How does a small protein grip a surface where oily side chains lie among charged ones? It has to shield the former from water without stranding the latter. That is the problem posed by this site on a recombinase family protein from Vibrio parahaemolyticus.

The target sequence, possibly a single domain of the protein: MRLGFVLDDGDLAIQLRALDAARCDQIVQGDALDVVKRLSGGDVLVVWRIDKLATDLSRLQRIIKQVHDAGASLELIFERINSRAGGDFNLPALVNLFEKI

The starting design, a 93-residue minibinder: SVDIDEIMELVDKLLKSKKGRRKFAKRMRKFKEIKFAGEEDEEELEEEEEEFEKLEKQEEIDVEALKKAVRKRLKKLPDSILRLAATLLRMKL

This is the structural model for those sequences.
């Protein structure tokens, strides 16, 4: 399932347009940590830009870990990145690098 | 496409303190451990790691040398990674 996540902020319109173009099966809002608990193996969490998931890098790390632990992947439309456990791109490592700066 | 000059403005804010300079240089050394699409030149990555290592070990880190090394690294990154880095830096700041 392709699950789109939006943050209800000043960028809501661009987020909804991007998620619609990405052919999400559902679009949800709310607490990102609660939303990721609904993910199953093979699901894709689709977000317009990574900062819509969290306001700080520590929380972002937790969200990414839970997505990967569920066997799901994270698709970032603005960044043009897909991240999954065991993938060629190590998003958790990169976020951790910036968090430690 | 992401403007490297904008990323360097964000980097400048992190480099204002002595602690920030050392942390940044240390983390840039570990940057090669993260695989990116389109990166193929391991010799060049090793060279960059050595440059950041020299900078990290200075008692007073040469800020202009550090900025030059960072810009050189950024110029080699794919647009997707530059977009990600810019967003992550804005979240950090």
């Amino acid at each position: 399932m392709r699950l789109g996540f939006v943050l209800d902020d000043g960028d809501l319109a661009i987020q909804l347009r991007a998620l619609d173009a990405a052919r999400c099966d559902q679009i949800v809002q709310g607490d990102a940590l609660d939303v990721v608990k609904r993910l199953s193996g093979g699901d894709v969490l689709v977000v317009w830009r990574i900062d819509k998931l969290a306001t700080d890098l520590s929380r972002l790390q937790r969200i990414i870990k839970q997505v990967h632990d569920a066997g799901a992947s994270l698709e970032l439309i603005f960044e043009r990145i897909n991240s999954r456990a065991g993938g060629d791109f190590n998003l958790p490592a990169l976020v951790n690098l910036f968090e430690k700066i | 496409s992401v403007d490297i000059d904008e990323i360097m403005e964000l980097v400048d804010k992190l480099l204002k303190s002595k602690k920030g300079r050392r942390k940044f240089a240390k983390r840039m050394r570990k940057f090669k451990e993260i695989k990116f699409a389109g990166e193929e030149d391991e010799e060049e990555l090793e060279e960059e790691e050595e440059e950041f290592e020299k900078l990290e070990k200075q008692e007073e880190i040469d800020v202009e040398a550090l900025k030059k090394a960072v810009r050189k690294r950024l110029k080699k990154l794919p647009d997707s990674i530059l977009r990600l880095a810019a967003t992550l830096l804005r979240m950090k700041l």

All structures and binding effects here are computed, and only experiments could confirm them. Each trial mutates the baseline, meaning the best design so far.

What happens if the binder's Phe24, in helix 2, goes to Tyr, along with the loop mutations Lys35 to Tyr and Phe36 to Leu?

Result: A large predicted loss. Phe24 rests against the target's Ile101 and Phe36 against its Phe89, while Lys35 only grazes the surface. None of the replacements holds a steady contact. Giving up nonpolar packing in separate places probably outweighs the hydrogen bonds that binder Arg27 gains to the target backbone.

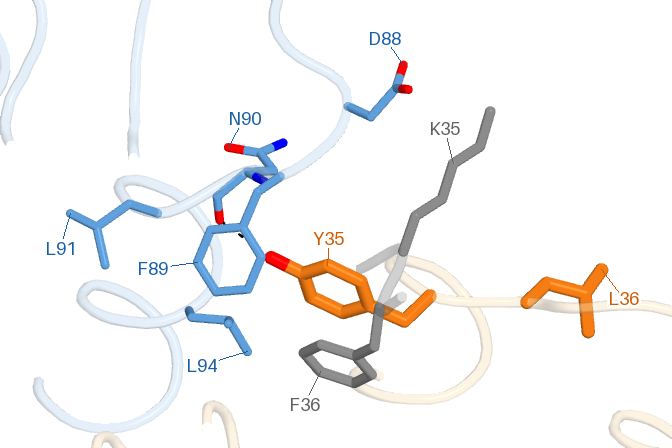
Lys35 to Tyr and Phe36 to Leu, with old side chains in gray, new ones in orange, and target residues, including Asp88 and Phe89, in blue. Throughout, dashed lines are the polar contacts of just the one model drawn; a bond that most other predictions lack is treated as absent in the text.

What does Leu88 to Tyr do in the binder's helix 5?

Result: It is predicted to destabilize the complex severely. The leucine sits among the target's Ile50, Val95 and Phe98, and with tyrosine the binder cannot be placed reliably. A bigger ring tipped with a hydroxyl presumably fits this oily patch poorly.

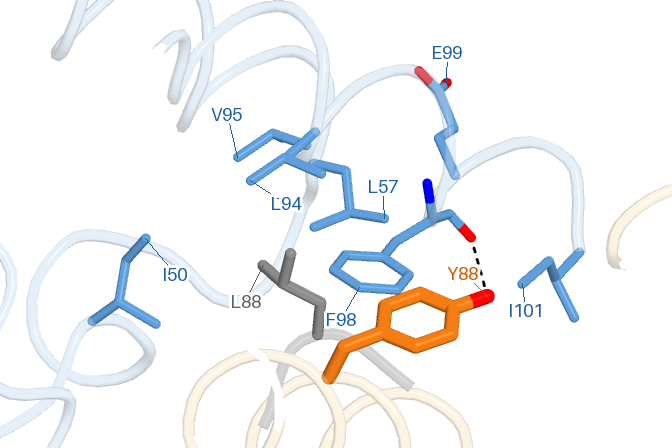
Leu88 to Tyr, near target Ile50, Val95 and Phe98.

How does the binder fare with Phe36 to Ile in the loop and Arg83 to Tyr in helix 5?

Result: The modelled interaction gets weaker. Ile36 still reaches target Phe89. Arg83 lies against target Phe78 and Glu79 and hydrogen-bonds to the Phe78 backbone, whereas tyrosine keeps only the packing with Phe78. Binder Thr87 also loses hold of target Arg49 and Asp51.

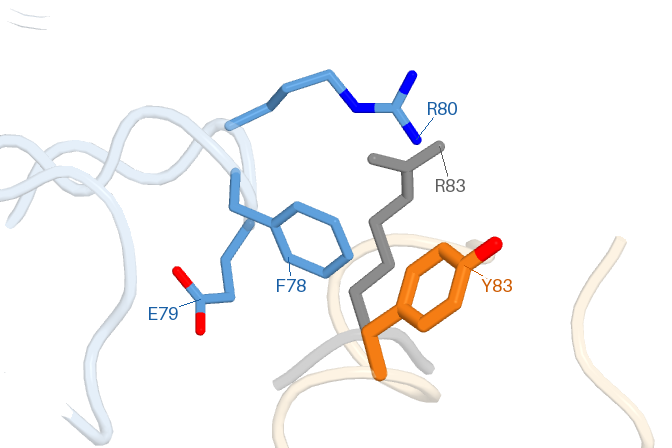
Arg83 to Tyr, beside target Phe78, Glu79 and Arg80.

And what of Phe36 to Ile alone?

Result: It is predicted to be harmless, and the baseline stays. This time the steady contact with target Phe89 disappears, at no evident cost. That points to Tyr83 as the likely trouble in the previous pair, perhaps because its ring disturbs neighboring packing.

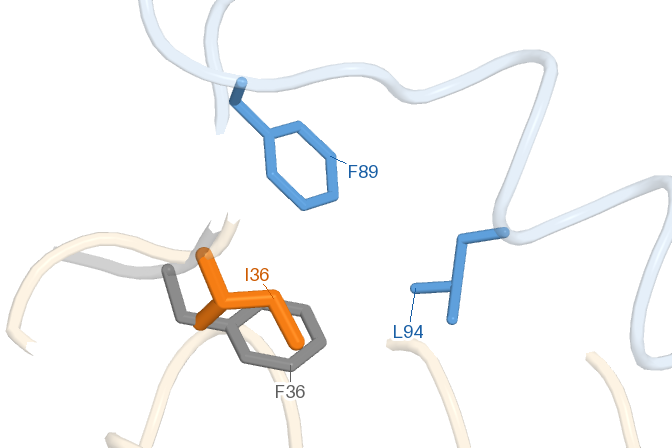
Phe36 to Ile, with target Phe89 and Leu94.

What follows from Arg27 to Gln in the binder's helix 2?

Result: A predicted gain, and Gln27 enters the baseline. Both side chains touch the target's Leu97, Lys100 and Ile101. Removing a positive charge beside Lys100 may help, but binder Lys30 now approaches that same lysine and binder Leu14 leaves Ile101, so the contacts offer no clean explanation.

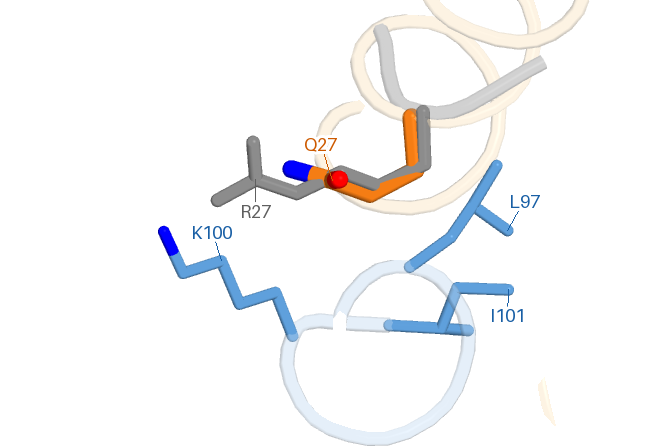
Arg27 to Gln, alongside target Leu97, Lys100 and Ile101.

What if the binder takes Phe31 to Leu in helix 2, Ala37 to Pro in the loop and Thr87 to Ile in helix 5?

Result: The combination is predicted to stabilize the complex, and all three are carried forward. Leu31 keeps the contact with target Leu97, and Pro37, like the alanine, has no steady partner. Ile87 retains threonine's contacts with target Arg49, Ile50 and Asp51 and extends to Phe78 and Glu79. Broader packing or a stiffer loop could contribute, but no single mutation can claim the credit.

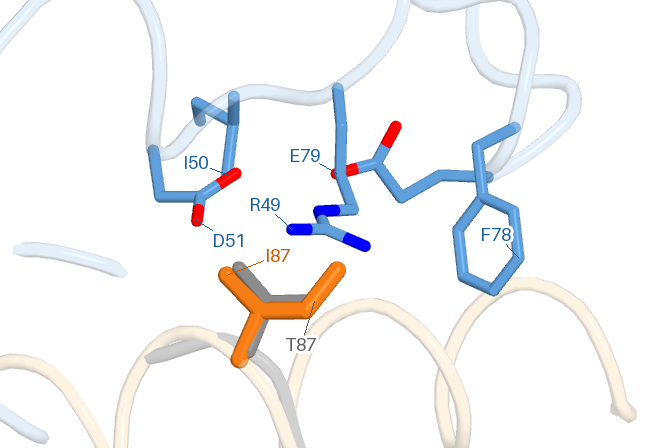
Thr87 to Ile, among target Arg49, Ile50, Asp51, Phe78 and Glu79.

How do Leu88 to Asn and Lys92 to Arg act together in helix 5?

Result: The modelled interaction gets much weaker. Binder Leu88 now lies against target Leu94, Val95 and Phe98, but asparagine touches only Leu57, and the binder shifts. Arg92 keeps lysine's hydrogen bonds to the backbone of target Glu99 and Ile101 while losing its packing. A small polar amide is plausibly a poor cover for the patch that leucine vacates.

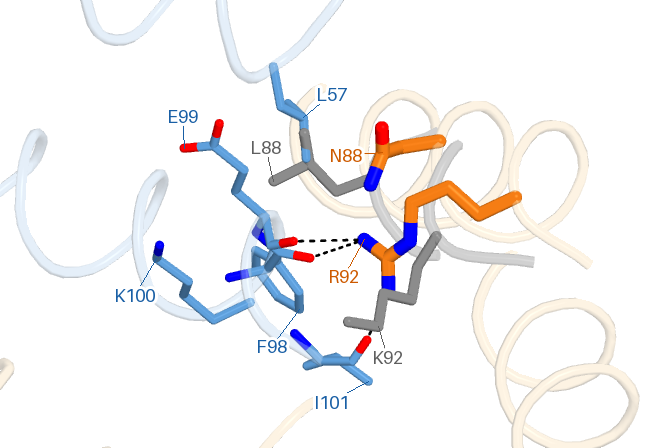
Leu88 to Asn and Lys92 to Arg near target Leu57, Phe98 and Glu99, with the old binder overlaid on the new pose.

What comes of Ala85 to Phe, also in the binder's helix 5?

Result: No appreciable predicted change, so alanine stays. Either side chain meets target Phe98. There seems to be room for a ring, but it finds no additional partner.

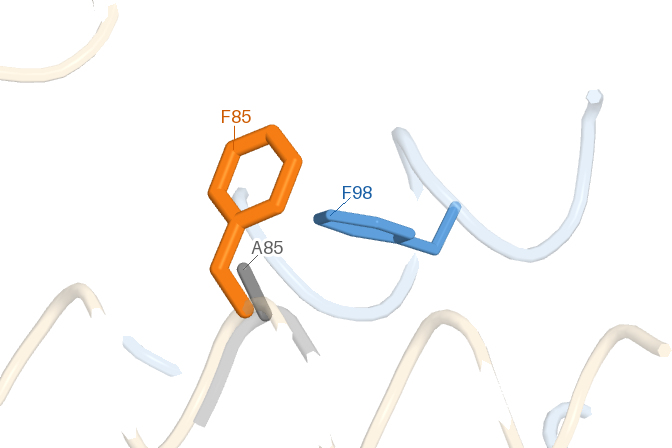
Ala85 to Phe, next to target Phe98.

What about Phe24 to Val with Gln27 to Asp, both in helix 2?

Result: The pair is predicted to be harmful. Valine loses the phenylalanine's contact with target Ile101, and aspartate keeps target Leu97 but lets go of Lys100 and Ile101. Both replacements are shorter, which suggests a problem of reach that a negative charge near the target's lysine does not repay.

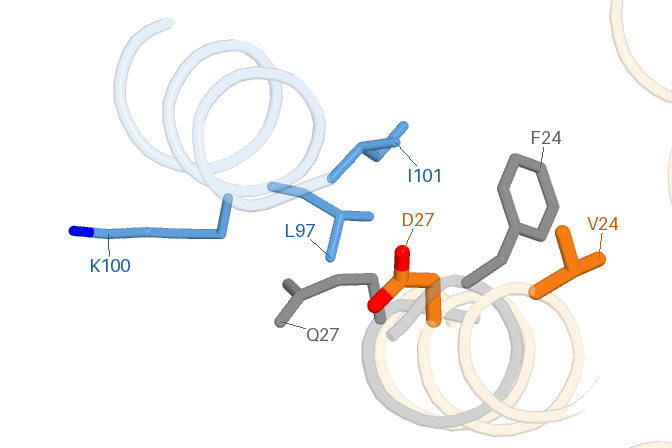
Phe24 to Val and Gln27 to Asp, with target Leu97, Lys100 and Ile101.

How does the complex respond when the binder's Ile81, in helix 5, goes to Lys?

Result: With a large predicted loss. Isoleucine leans on target Phe89, while lysine finds no lasting partner, and binder Ser80 also parts from the target's own Ile81. A charged group likely prefers water to this nonpolar spot.

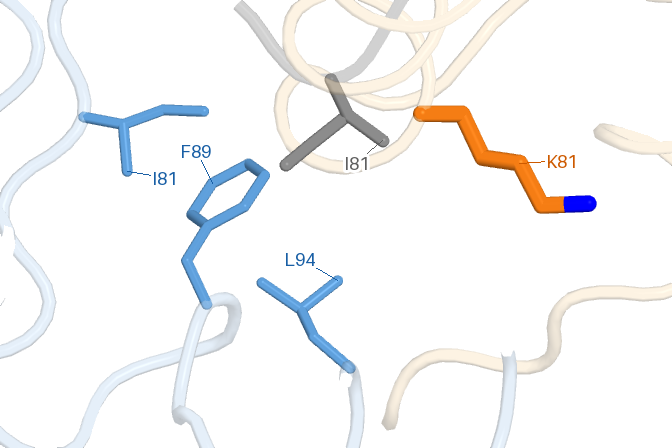
Binder Ile81 to Lys, near target Ile81, Phe89 and Leu94.

What does the binder's Lys92 to Arg do by itself?

Result: The modelled interaction is essentially unchanged, and lysine is retained. Arginine keeps the hydrogen bond to the backbone of target Ile101, giving up the one to Glu99 and the packing against Leu57 and Ile101. Since this is tolerated, Asn88 is the probable cause of the earlier loss when the two came together.

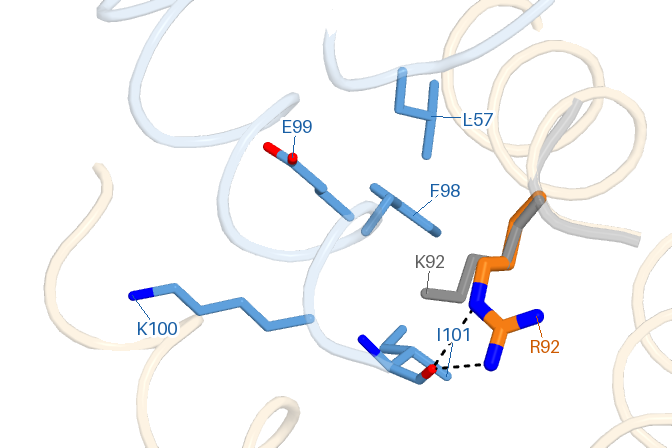
Lys92 to Arg, beside target Leu57, Glu99 and Ile101.

What if Lys92 goes to Phe instead, together with Ile34 to Trp in the loop?

Result: This is predicted to destabilize the complex greatly. Phe92 touches target Leu57 and Ile101, but its side chain cannot donate lysine's hydrogen bonds. Trp34 keeps target Leu94 and trades Ala93 for Leu97, which binder Leu31 no longer reaches. Crowding by tryptophan, the missing bonds or both may be responsible.

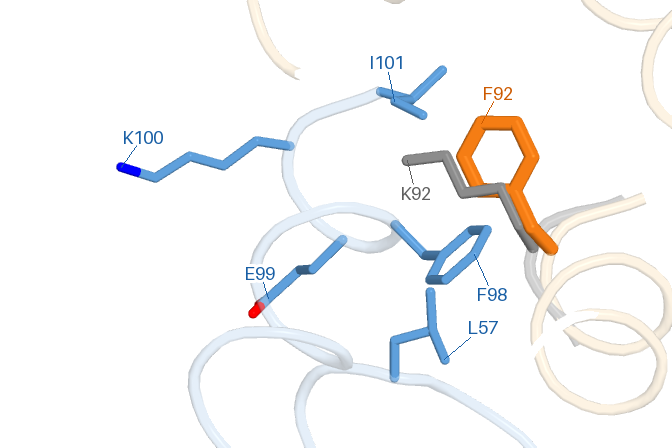
Lys92 to Phe, with target Leu57, Glu99 and Ile101.

Where do Phe36 to Leu in the loop and Leu88 to His in helix 5 take the binder?

Result: To a much weaker modelled interaction. Leu36 only brushes target Phe89 and loses Leu94. His88 abandons target Leu94, Val95 and Phe98 for Leu57 and Glu99, and the binder settles in a different position. Its new hydrogen bond to the Glu99 backbone apparently cannot replace the lost nonpolar packing.

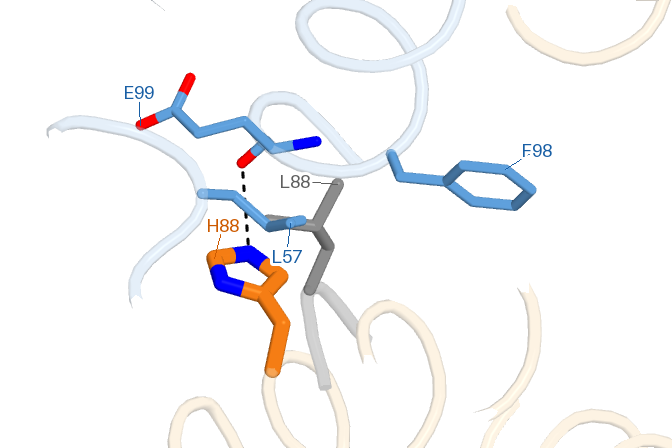
Leu88 to His near target Leu57, Phe98 and Glu99, with the old binder superimposed on the new pose.

What is the effect of Gln27 to Phe in helix 2, with Arg83 to Leu and Leu88 to Trp in helix 5?

Result: The set is predicted to be very harmful. The original residues touch the target around Leu97, Phe78 and Phe98, respectively, but the variant has no dependable placement from which to read contacts. Excess bulk at binder position 88 would echo the tyrosine trial, though the other mutations may share the blame.

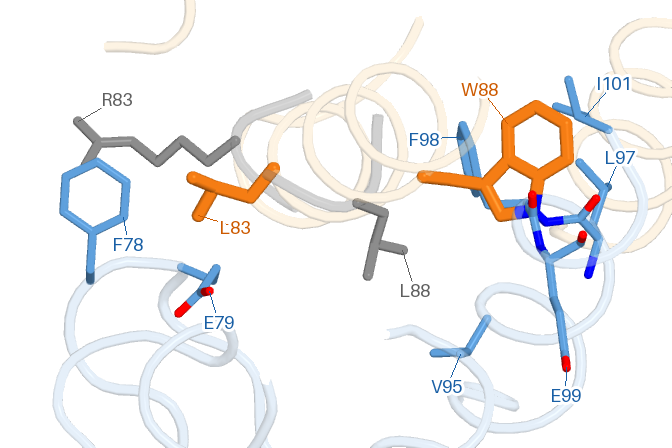
Arg83 to Leu and Leu88 to Trp near target Phe78, Val95 and Phe98, with the variant laid onto the baseline's pose.

How does Ile87 to Gln play out in the binder's helix 5?

Result: It is predicted to be neutral and is not adopted. Glutamine holds on to target Arg49 and Ile50 but not Asp51, Phe78 or Glu79. Isoleucine's wider reach therefore seems to matter less than it looks.

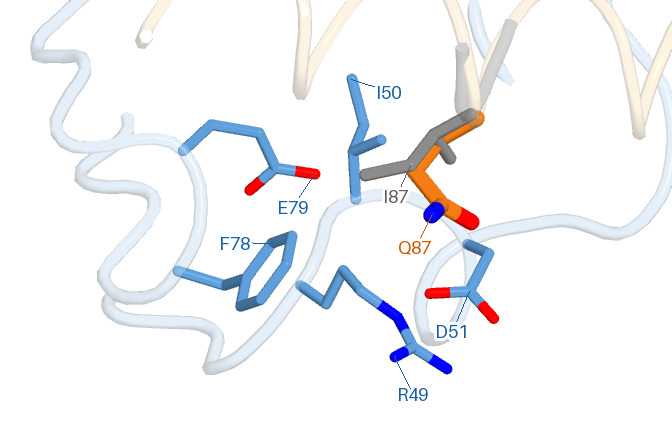
Ile87 to Gln, near target Arg49, Ile50 and Asp51.

What happens with Arg83 to Val, a turn away on the same helix?

Result: Neither a predicted gain nor a loss, and arginine remains. Valine still meets target Phe78 and Glu79. It forfeits the backbone hydrogen bond but also removes a positive charge near target Arg80, and those effects may cancel.

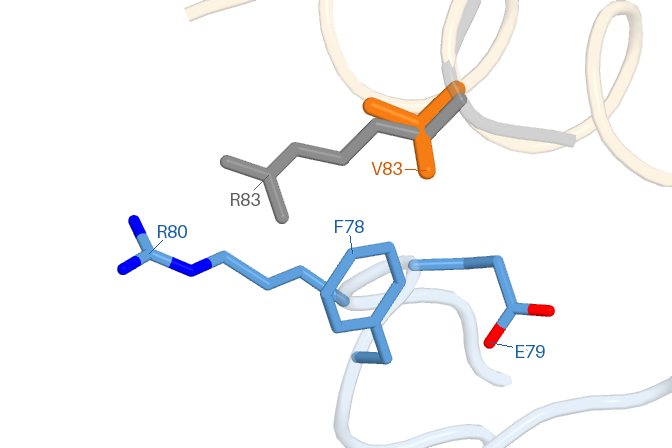
Arg83 to Val, with target Phe78, Glu79 and Arg80.

And if the binder's Ile87 goes to Asn?

Result: The modelled interaction holds steady, as does the baseline. Asparagine packs only against target Arg49 but adds a hydrogen bond to Glu79. This partly charged patch appears to accept polar and nonpolar partners alike.

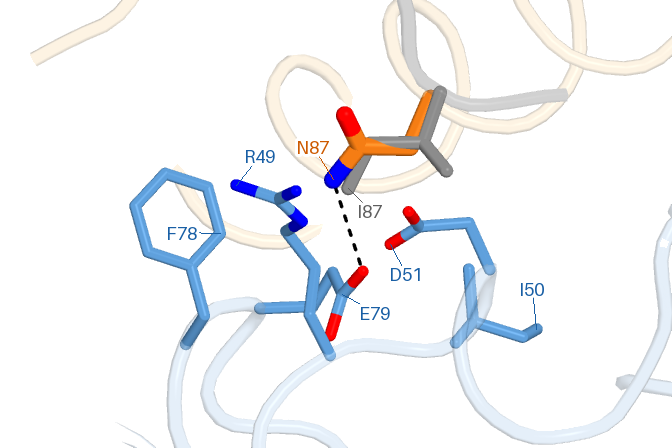
Ile87 to Asn, beside target Arg49 and Glu79.

What do Leu14 to Phe in helix 1 and Phe24 to Met in helix 2 do together?

Result: They are predicted to be helpful, and both join the baseline. Each position touches target Ile101 before and after. Elsewhere, binder Gln27 gains a hydrogen bond to the backbone of target Leu97 and binder Pro37 meets target Asp88, while binder Leu84 and Leu88 shed some packing. A ring paired with flexible methionine may fit around Ile101 more comfortably, though their contributions cannot be separated.

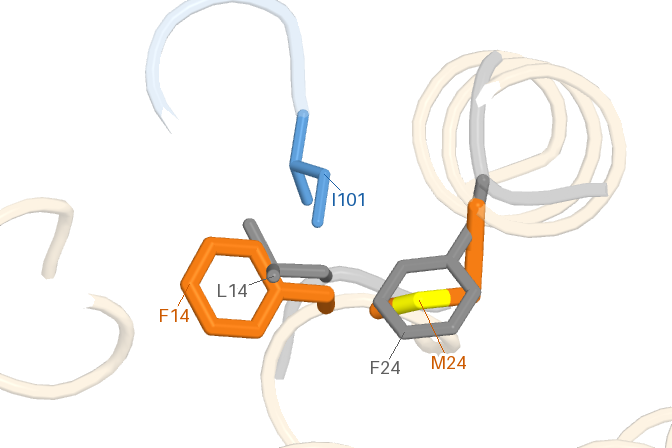
Leu14 to Phe and Phe24 to Met, around target Ile101.

The best design overall carries Leu14 to Phe, Phe24 to Met, Arg27 to Gln, Phe31 to Leu, Ala37 to Pro and Thr87 to Ile. It is a large predicted gain over the start, with a confidently modelled interface.

Its sequence: SVDIDEIMELVDKFLKSKKGRRKMAKQMRKLKEIKFPGEEDEEELEEEEEEFEKLEKQEEIDVEALKKAVRKRLKKLPDSILRLAAILLRMKL

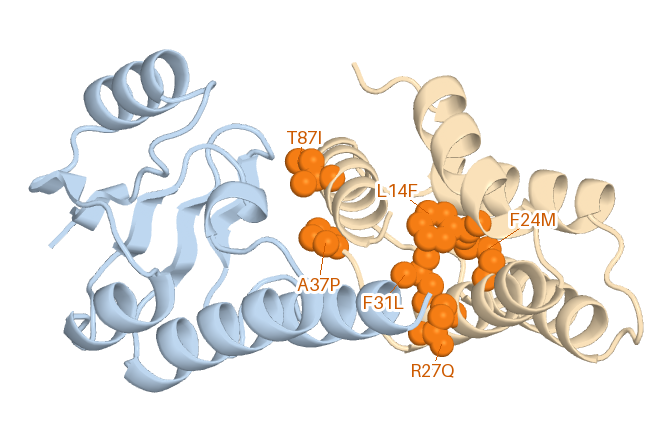
The whole final complex, with the target in pale blue, the binder in pale orange and side chains that differ from the start as orange spheres.

So what does this target want from a binder? The predictions favor a nonpolar face on helix 5, with Leu88 against target Val95 and Phe98, and Ile81 against target Phe89. Binder Leu84, Leu89 and Met91 extend that face, though no trial tests them. Around target Leu97, Lys100 and Ile101, they favor neutral Gln27 and nonpolar side chains long enough to reach Ile101, as in the pairing of Phe14 and Met24. The binder's Leu31, Ile34 and Phe36 cover the stretch from target Phe89 to Leu97, and either lysine or arginine at binder position 92 can bond to the target backbone.

There is latitude elsewhere in the binder: position 87 accepts Ile, Gln or Asn, 85 accepts Phe, 83 accepts Val and 36 accepts Ile. The predictions argue most clearly against lysine at 81 and polar or bulky aromatic replacements at 88. With less certainty, because these came in combinations, they also discourage tyrosine at 83, Trp34 together with Phe92, and mutations at 24 that let go of target Ile101.